# Side-chain replacements in a minibinder against a bacterial SCP2 domain

The target was a bacterial SCP2 sterol-binding domain-containing protein, or possibly a single domain of it. The site was a largely helical surface combining nonpolar side chains with polar and positively charged ones. All structures and binding effects described here were predicted by computation, and none was measured experimentally.

Target sequence: MLLGSNEWWAEAMKIVNSDETYYQLAKNLNKSYTFKVLAEPENGISENIIMGYKIENGKIVDHWEDERPTDFVIAGPYKVWYQILKGKMGPVKAMTMRKLKVKGPLPEMLKYNKATLRWVELLRTIKTEFHGNYE

Starting binder sequence (94 residues): GLSVIEVVIQVADMMLNGADAEDVLAFVLENGADNILDEIKKLEEKVESKVDDLDDIFEELGLSPEEAEYVYIAILVVWYLKDLLEDYYHHHHH

Predicted structure:
């Protein structure tokens, strides 16, 4: 399933929305997110990829590909997202090392830090196909 | 008042437990040393100079994944506190 495709999101929603551990960690979470995956033309990725989504009460309820206002915007090079999904880098480390730029309230993000870690664990189980030279 | 390291550690713990920006600001203003913004800026500079070496440093220190994660969180808190306090003192200068 190509990263960020409708098929990829269908699998992500199936996995995340059925995970009891994520639900208990995120049941009060009601926020929208934009993952802005920055282009790497030298690696065959010619345009930014927008992976927008909404969490309502611990469930993924919507996703989109256009850039729109969201509670959080997390941006970084395609390579960083690849490394996170491959288990080579943690999401907090990526933010701390400024490989991901985060717009949004840090206290709210840290309140749900364990939910974020579980989210990434779950997404790592998707049989993701990557763009360009990362495949 | 509390040292810059103690402030950072307690704020990280507070935020992991749901404290918001108002709670954090009140804690720092009540409990931090008078020069806390200057100390945060000095700490931020030290962290920035070493951020690319953190993996090697953590390996040499033998940190567990959980300990390394907490240090990464503490560093995010340093950057957050710098911005928070700069914004606070900017609004209180006339």
């Amino acid at each position: 399933m190509l990263l960020g495709s409708n098929e990829w999101w269908a699998e992500a929603m199936k996995i995340v929305n059925s995970d009891e551990t994520y639900y208990q960690l995120a049941k009060n979470l009601n926020k929208s997110y934009t993952f802005k995956v920055l282009a790497e033309p030298e690696n065959g990725i010619s345009e930014n990829i927008i992976m927008g989504y909404k969490i309502e009460n611990g469930k993924i309820v919507d996703h989109w590909e256009d850039e729109r206002p969201t509670d959080f915007v997390i941006a970084g090079p395609y390579k960083v997202w690849y490394q996170i999904l491959k288990g080579k880098m943690g999401p907090v480390k990526a933010m701390t090392m400024r490989k991901l730029k985060v717009k949004g309230p840090l206290p709210e993000m840290l309140k749900y830090n364990k939910a974020t870690l579980r989210w990434v664990e779950l997404l790592r189980t998707i049989k993701t196909e990557f763009h360009g030279n990362y495949e | 008042g509390l040292s810059v390291i103690e402030v950072v550690i307690q704020v990280a713990d507070m935020m992991l437990n749901g404290a918001d920006a108002e709670d954090v600001l009140a804690f720092v203003l009540e409990n931090g040393a008078d020069n806390i913004l200057d100390e945060i800026k000095k700490l931020e500079e030290k962290v920035e100079s070493k951020v690319d070496d953190l993996d090697d440093i953590f390996e040499e220190l033998g940190l567990s994944p959980e300990e390394a994660e907490y240090v990464y969180i503490a560093i995010l808190v340093v950057w957050y506190l710098k911005d928070l306090l700069e914004d606070y003192y900017h609004h209180h200068h006339h």

Below, residues numbered 92 or higher belong to the target, and all others to the binder. The starting binder met the site mainly through helix 4, which lay against target Val92, Lys93, Met95, Thr96, Arg98, Leu106, Pro107 and Leu110. Helix 1 also touched the last three, while helix 3 reached Lys93, Met97 and Arg98. Each round modified the current lead, meaning the best design so far, and was compared with it.

## Round 1: Glu69→Arg and Ile73→Met

Together, these helix 4 replacements were expected to reduce affinity greatly. Glu69 had rested against target Val92 and Ile73 against Leu110, but the variant could not be placed reliably on the target. Neither replacement could be blamed individually, and the starting design remained the current lead.

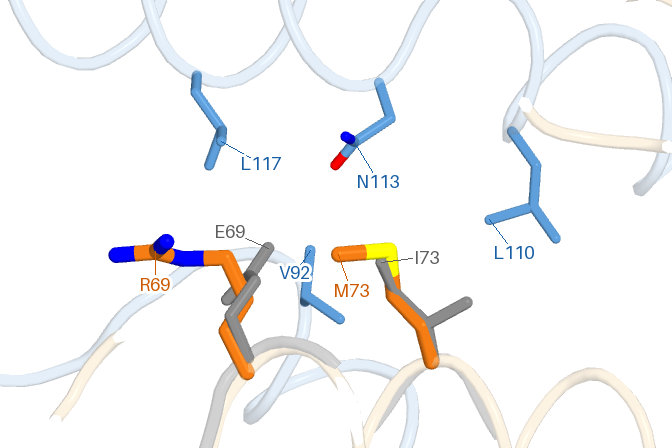
Glu69→Arg and Ile73→Met near target Val92, Leu110, Asn113 and Leu117, with old side chains in gray, new ones in orange and target residues in blue. Here and below, any dashes link polar atoms that lie close in one sampled model; only those that persist from model to model count as bonds in the text.

## Round 2: Glu48→Lys

This charge reversal in helix 3 was expected to leave affinity essentially unchanged. Glu48 had formed a salt bridge with target Arg98, whereas lysine made no lasting contact. Binder Trp79 also exchanged its packing on Thr96 for a hydrogen bond to that residue's backbone. The salt bridge seemed dispensable, perhaps because water competes for exposed charges. Glutamate was retained.

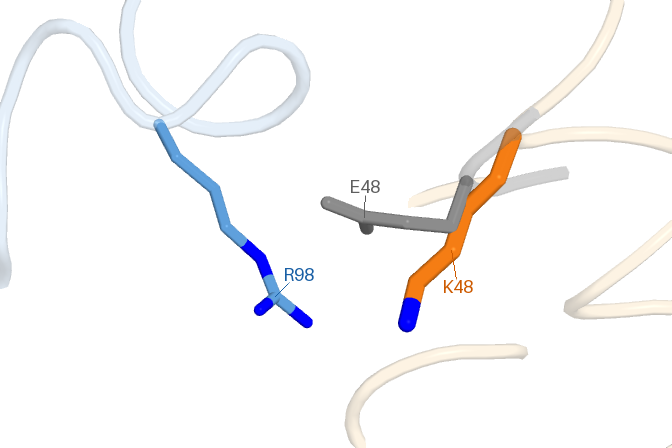
Glu48→Lys beside target Arg98.

## Round 3: Val51→Met and Asp55→Ala

The variant with both helix 3 replacements was expected to be a much weaker binder. Met51 lay against target Met97 as valine had, while Ala55 lost the salt bridge to Lys93. The missing charge pair, the longer and more flexible methionine, or both might have been responsible. Neither replacement was kept.

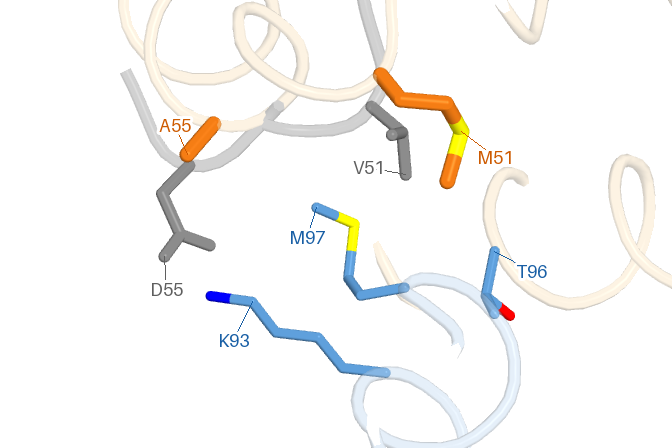
Val51→Met and Asp55→Ala with target Lys93, Thr96 and Met97.

## Round 4: Tyr80→Trp

Tryptophan at this helix 4 position was expected to enhance affinity. Both aromatic residues sat against target Leu106 and Pro107, so no new partner was involved. The larger indole ring plausibly covered this nonpolar patch more fully, and proline rings often pack well against aromatic faces. This variant became the current lead.

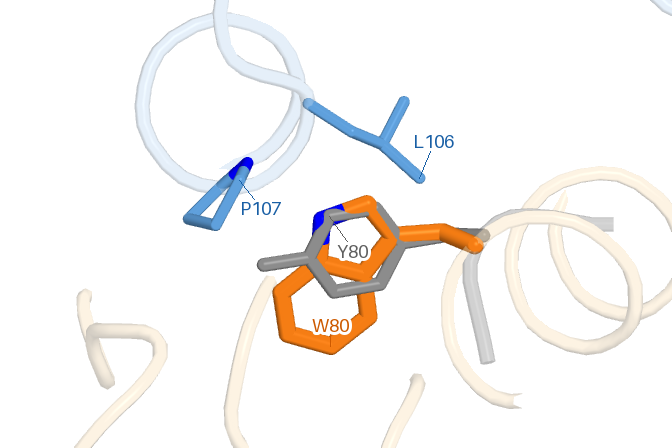
Tyr80→Trp against target Leu106 and Pro107.

## Round 5: Glu69→Phe

A weaker binder was expected from this replacement. Phenylalanine preserved the contact with target Val92 and also reached Leu117. Elsewhere, binder Glu44 paired with Arg98, Ile73 met Val92, and Trp79 switched from packing on Thr96 to hydrogen bonding with its backbone. These mostly added contacts did not explain the decline, and Glu69 stayed.

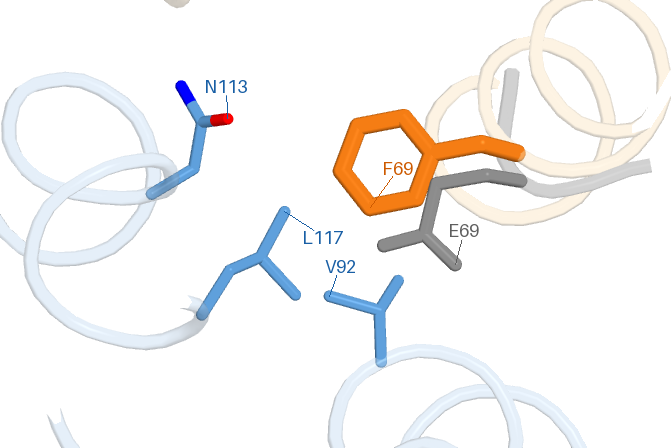
Glu69→Phe near target Val92, Asn113 and Leu117.

## Round 6: Asp20→Thr

No appreciable change in affinity was expected from this loop replacement. Asp20 had only grazed target Pro107, and threonine made no persistent contact. The position appeared too peripheral to contribute much, and the current lead stood.

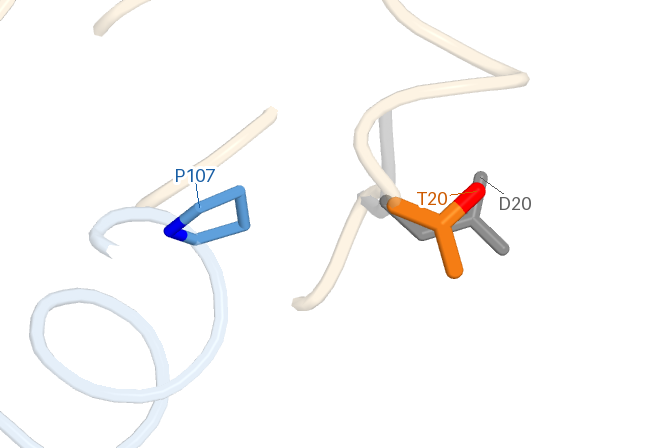
Asp20→Thr near target Pro107.

## Round 7: Met15→Trp and Trp80→Met

Exchanging these two residues was expected to reduce affinity sharply, and the exchange was discarded. Met15 in helix 1 had covered target Leu106, Pro107 and Leu110, sharing the first two with Trp80. The variant gave no dependable binding arrangement. A bulky ring at 15 may have crowded the patch, or methionine at 80 may have left it underfilled.

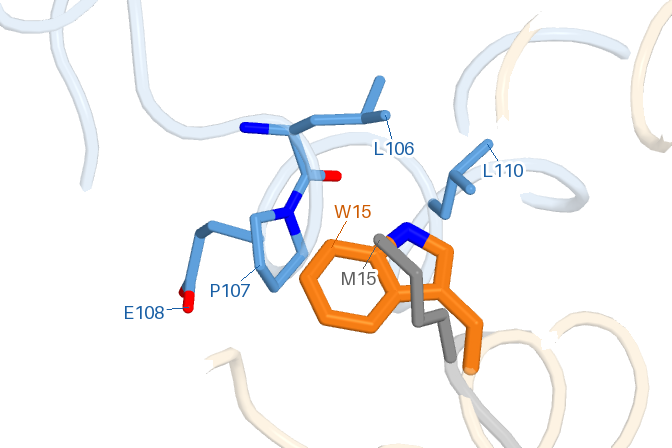
Met15→Trp, with the variant laid onto the earlier design's pose, near target Leu106, Pro107, Glu108 and Leu110.

## Round 8: Tyr72→Phe

Removing this hydroxyl group in helix 4 was expected to make a weaker binder. Like tyrosine, phenylalanine lay against target Lys93 and Thr96, and the backbone hydrogen bond to Thr96 survived. The contacts therefore offered no explanation, and tyrosine was retained.

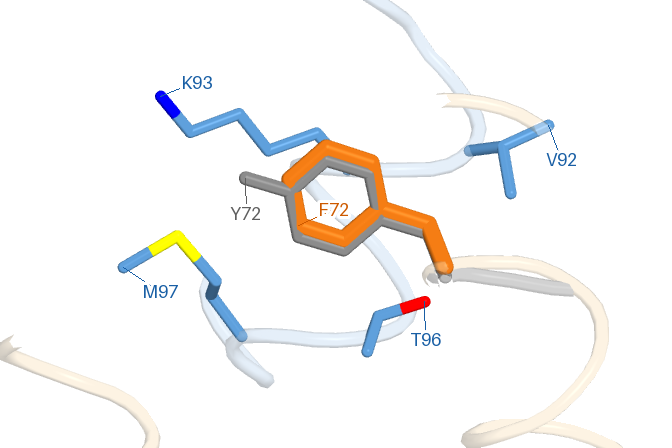
Tyr72→Phe with target Val92, Lys93, Thr96 and Met97.

## Round 9: Trp79→Asp and Trp80→Val

Replacing both tryptophans of helix 4 was expected to reduce affinity substantially. Asp79 formed a salt bridge with target Arg98 but gave up the packing on Thr96 and Arg98. Val80 still touched Leu106 and Pro107 and added Leu110.

The surrounding contacts shifted as well. Binder Ala21 and Leu84 met Pro107 and Leu76 met Leu110, while Met15 left Leu106, and Leu16 and Ile73 left Leu110. Removing so much bulk probably reseated the interface in a way that the new charge pair could not offset. The variant was set aside.

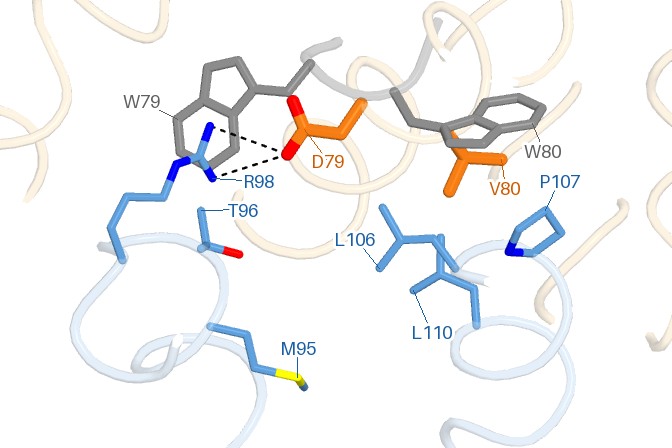
Trp79→Asp and Trp80→Val with target Met95, Thr96, Arg98, Leu106, Pro107 and Leu110.

## Round 10: Leu76→Met

This variant was expected to bind about as strongly as the current lead, which was kept. Leu76, in helix 4, had touched target Met95, Thr96 and Leu106; methionine traded Met95 for Met109. Binder Glu69 also gained a hydrogen bond to Asn113 and contact with Leu117. The position seemed to accept either aliphatic side chain.

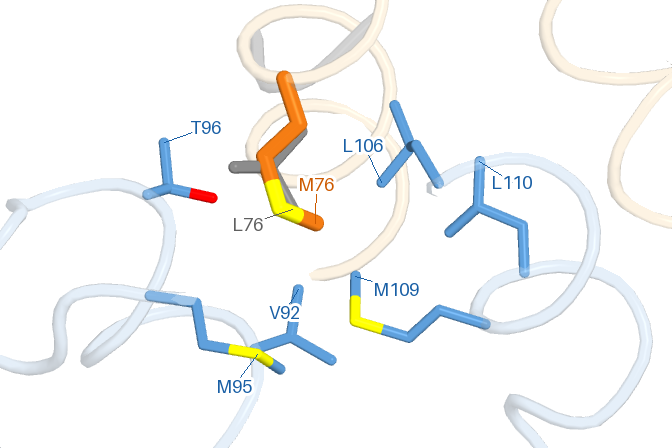
Leu76→Met among target Met95, Thr96, Leu106 and Met109.

## Round 11: Glu48→Asp and Val77→Phe

A far weaker binder was expected from this pair. The shorter Asp48 lost the salt bridge and only brushed target Arg98, although binder Glu44 took over the pairing and Val47 met Met97. In helix 4, Val77 had scarcely reached Leu106 and Leu110, whereas Phe77 pressed against Pro107 and Leu110.

Binder Met15 meanwhile lost Leu106 and Leu110, and Leu16 lost Leu110. Since round 2 had tolerated loss of the salt bridge, displacement of helix 1 by the new ring was the likelier cause, although it was not tested alone. Both replacements were dropped.

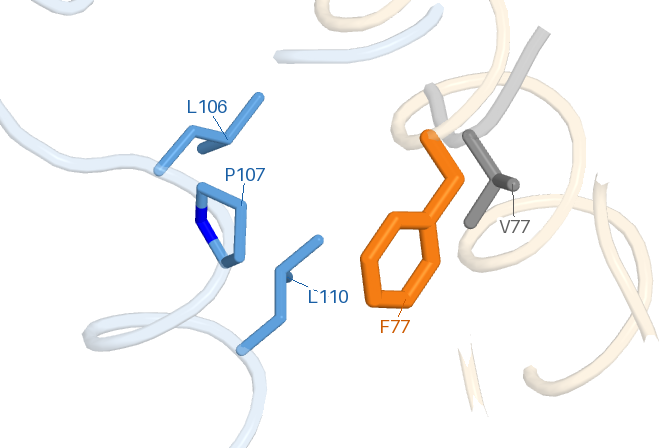
Val77→Phe near target Leu106, Pro107 and Leu110.

## Round 12: Glu48→Pro

Proline here was expected to reduce affinity. It gave up the salt bridge to target Arg98 and made only marginal contact with Met97, which binder Tyr72 now also touched. Lysine had lost the same bridge without a predicted penalty, so proline's tendency to disrupt helices was the more plausible reason. Glu48 remained.

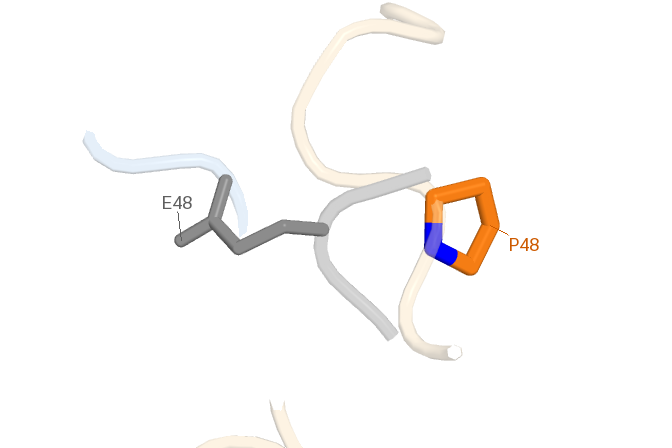
Glu48→Pro, with the old binder laid onto the new pose and no target residue close enough to be drawn.

## Round 13: Glu69→His and Tyr72→Asn

The doubly replaced design was expected to be a weaker binder. His69 kept target Val92, reached Leu117 and hydrogen bonded to Asn113. Asn72 preserved the contacts with Lys93 and Thr96, including the backbone hydrogen bond, and bonded further to Thr96. Binder Glu44 and Trp79 shifted as in round 5.

The added hydrogen bonds brought no net predicted benefit, possibly because polar groups must shed water to form them. The current lead was unchanged.

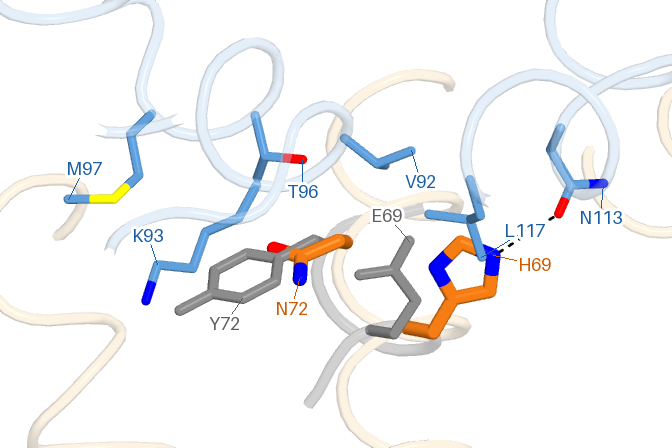
Glu69→His and Tyr72→Asn with target Val92, Lys93, Thr96, Asn113 and Leu117.

## Round 14: Glu69→Tyr and Trp79→Asp

Combined, these replacements were expected to reduce affinity severely. Glu69 had contacted target Val92, and Trp79 had lain against Thr96 and Arg98, but no trustworthy placement emerged for the variant. Both positions had been altered in earlier unfavorable variants, and either could have contributed. Neither replacement was carried forward.

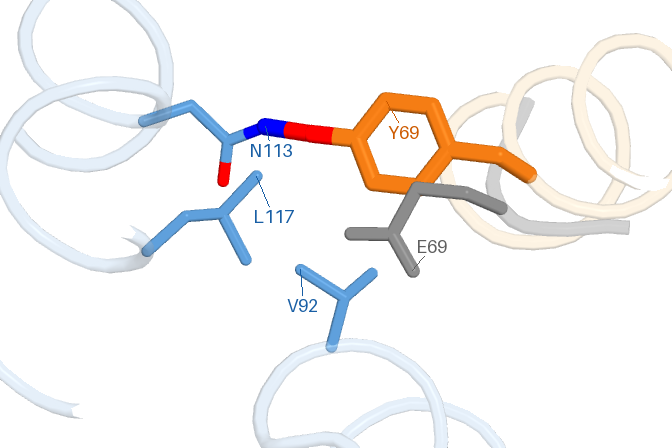
Glu69→Tyr near target Val92, Asn113 and Leu117.

## Round 15: Gly1→Ser and Val51→Leu

This pair was expected to yield a stronger binder. Neither residue at the N-terminus made sustained contact with the target, while Leu51 lay against Met97 as valine had. Leucine reaches further and favors helices more than valine, making it the likelier contributor, but the two replacements were not separated. Both passed into the current lead.

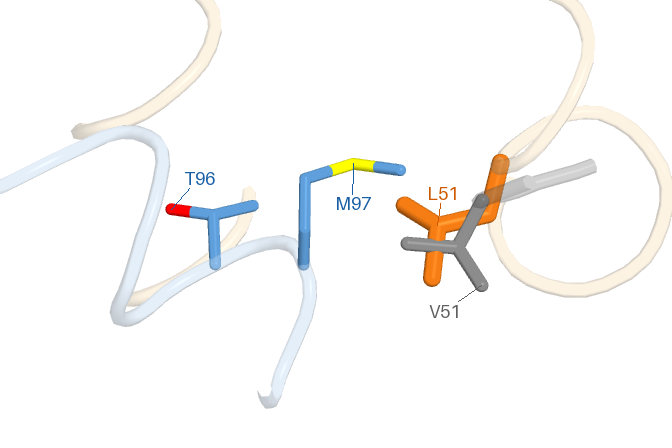
Val51→Leu beside target Thr96 and Met97.

## Round 16: Trp79→Arg

Arginine at position 79 was expected to enhance affinity. Tryptophan had rested on target Thr96 and Arg98. Arginine hydrogen bonded to the Thr96 backbone and still packed against Arg98, despite their like charges, while binder Leu76 picked up contact with Leu106.

Arginine's long chain and flat guanidinium group may have allowed packing and hydrogen bond donation together, which the short aspartate could not offer. The bond alone was not a full explanation, since Trp79 had formed one in variants that did not improve. Arg79 was carried forward.

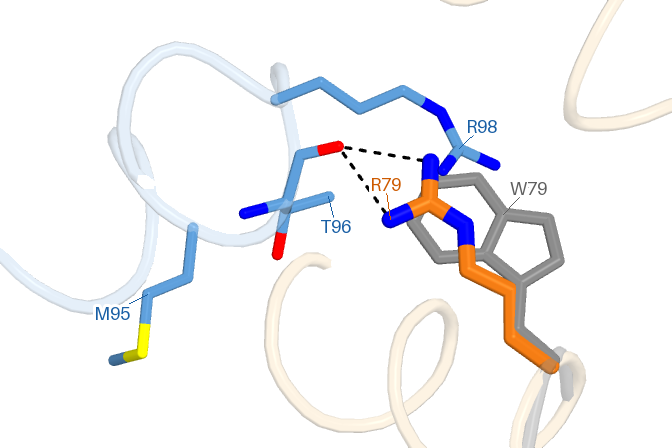
Trp79→Arg with target Met95, Thr96 and Arg98.

## Round 17: Asp55→Ser

Affinity was expected to stay about level with this replacement. Serine abandoned the salt bridge and only skimmed target Lys93. The charge pair thus appeared unnecessary in this design, suggesting that its loss alone might not account for round 3. Asp55 was retained.

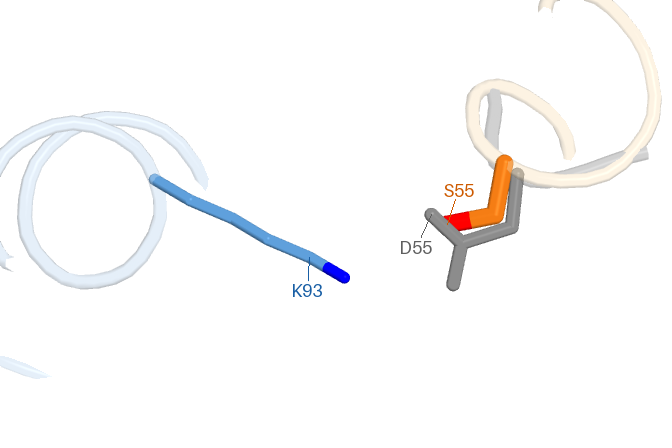
Asp55→Ser beside target Lys93.

## Round 18: Leu76→Phe

The phenylalanine variant was expected to be a weaker binder. The ring kept target Met95 and Leu106 and gained Met109 but lost Thr96, while binder Glu69 reached Leu117. Methionine had kept Thr96 and been tolerated, so a rigid ring probably fitted this space less well than an aliphatic chain. Leucine stayed.

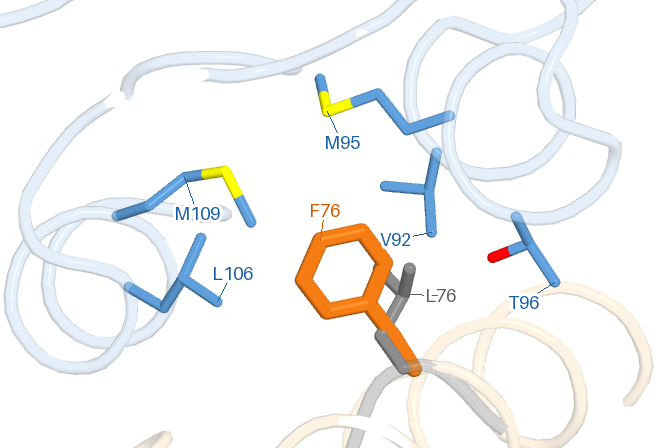
Leu76→Phe among target Met95, Thr96, Leu106 and Met109.

## Round 19: Tyr72→Leu

This replacement was expected to have little effect on affinity. Leucine maintained the packing on target Lys93 and Thr96 and the backbone hydrogen bond. It lacked the Val92 contact that tyrosine made in the current lead, and binder Leu16 lost Asn113. Neither ring nor hydroxyl appeared essential here, which left the phenylalanine result unexplained. Tyr72 was kept.

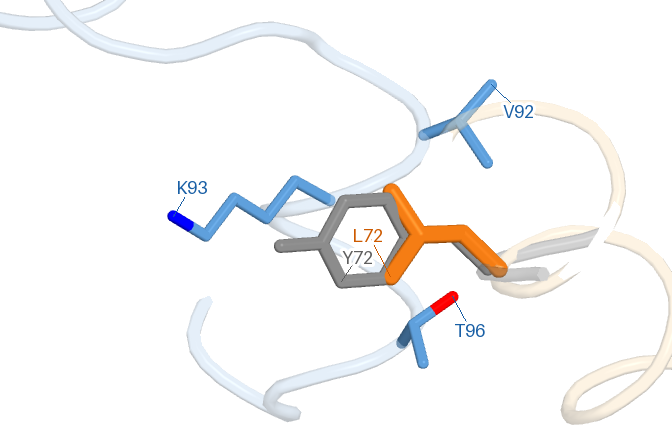
Tyr72→Leu with target Val92, Lys93 and Thr96.

## The resulting design

The best design was that of round 16, carrying Gly1→Ser, Val51→Leu, Trp79→Arg and Tyr80→Trp. It was expected to be a much stronger binder than the starting design, and its interface was predicted with confidence.

Final binder sequence: SLSVIEVVIQVADMMLNGADAEDVLAFVLENGADNILDEIKKLEEKVESKLDDLDDIFEELGLSPEEAEYVYIAILVVRWLKDLLEDYYHHHHH

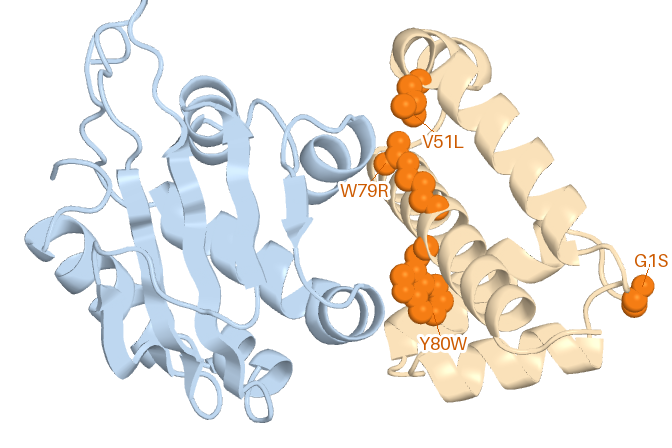
The whole final complex, with the target in pale blue, the binder in pale orange and side chains that differ from the start as orange spheres.

## What this target wants from a binder

The predictions favored close nonpolar coverage of target Leu106, Pro107 and Leu110, provided by a large aromatic at binder position 80, preferably tryptophan, alongside Met15, Leu16 and Ile73. Around target Thr96, they favored leucine or methionine at 76, tyrosine or leucine at 72, and arginine at 79 to bond with the backbone while lying against Arg98. Ile75 completed that packing but was never varied. Leucine at 51 appeared to suit Met97, although it was tested only with Ser1.

The salt bridges from positions 48 and 55 could each be lost with little predicted cost. By contrast, every variant that replaced Glu69 fared worse, though only phenylalanine was tested alone. The predictions also argued against proline at 48 and phenylalanine at 72 or 76. Less certainly, because they came from paired replacements, they disfavored bulky rings at 15 or 77, aspartate at 79 and smaller side chains at 80. Overall, they favored better-fitting side chains at existing contacts over simply adding new ones.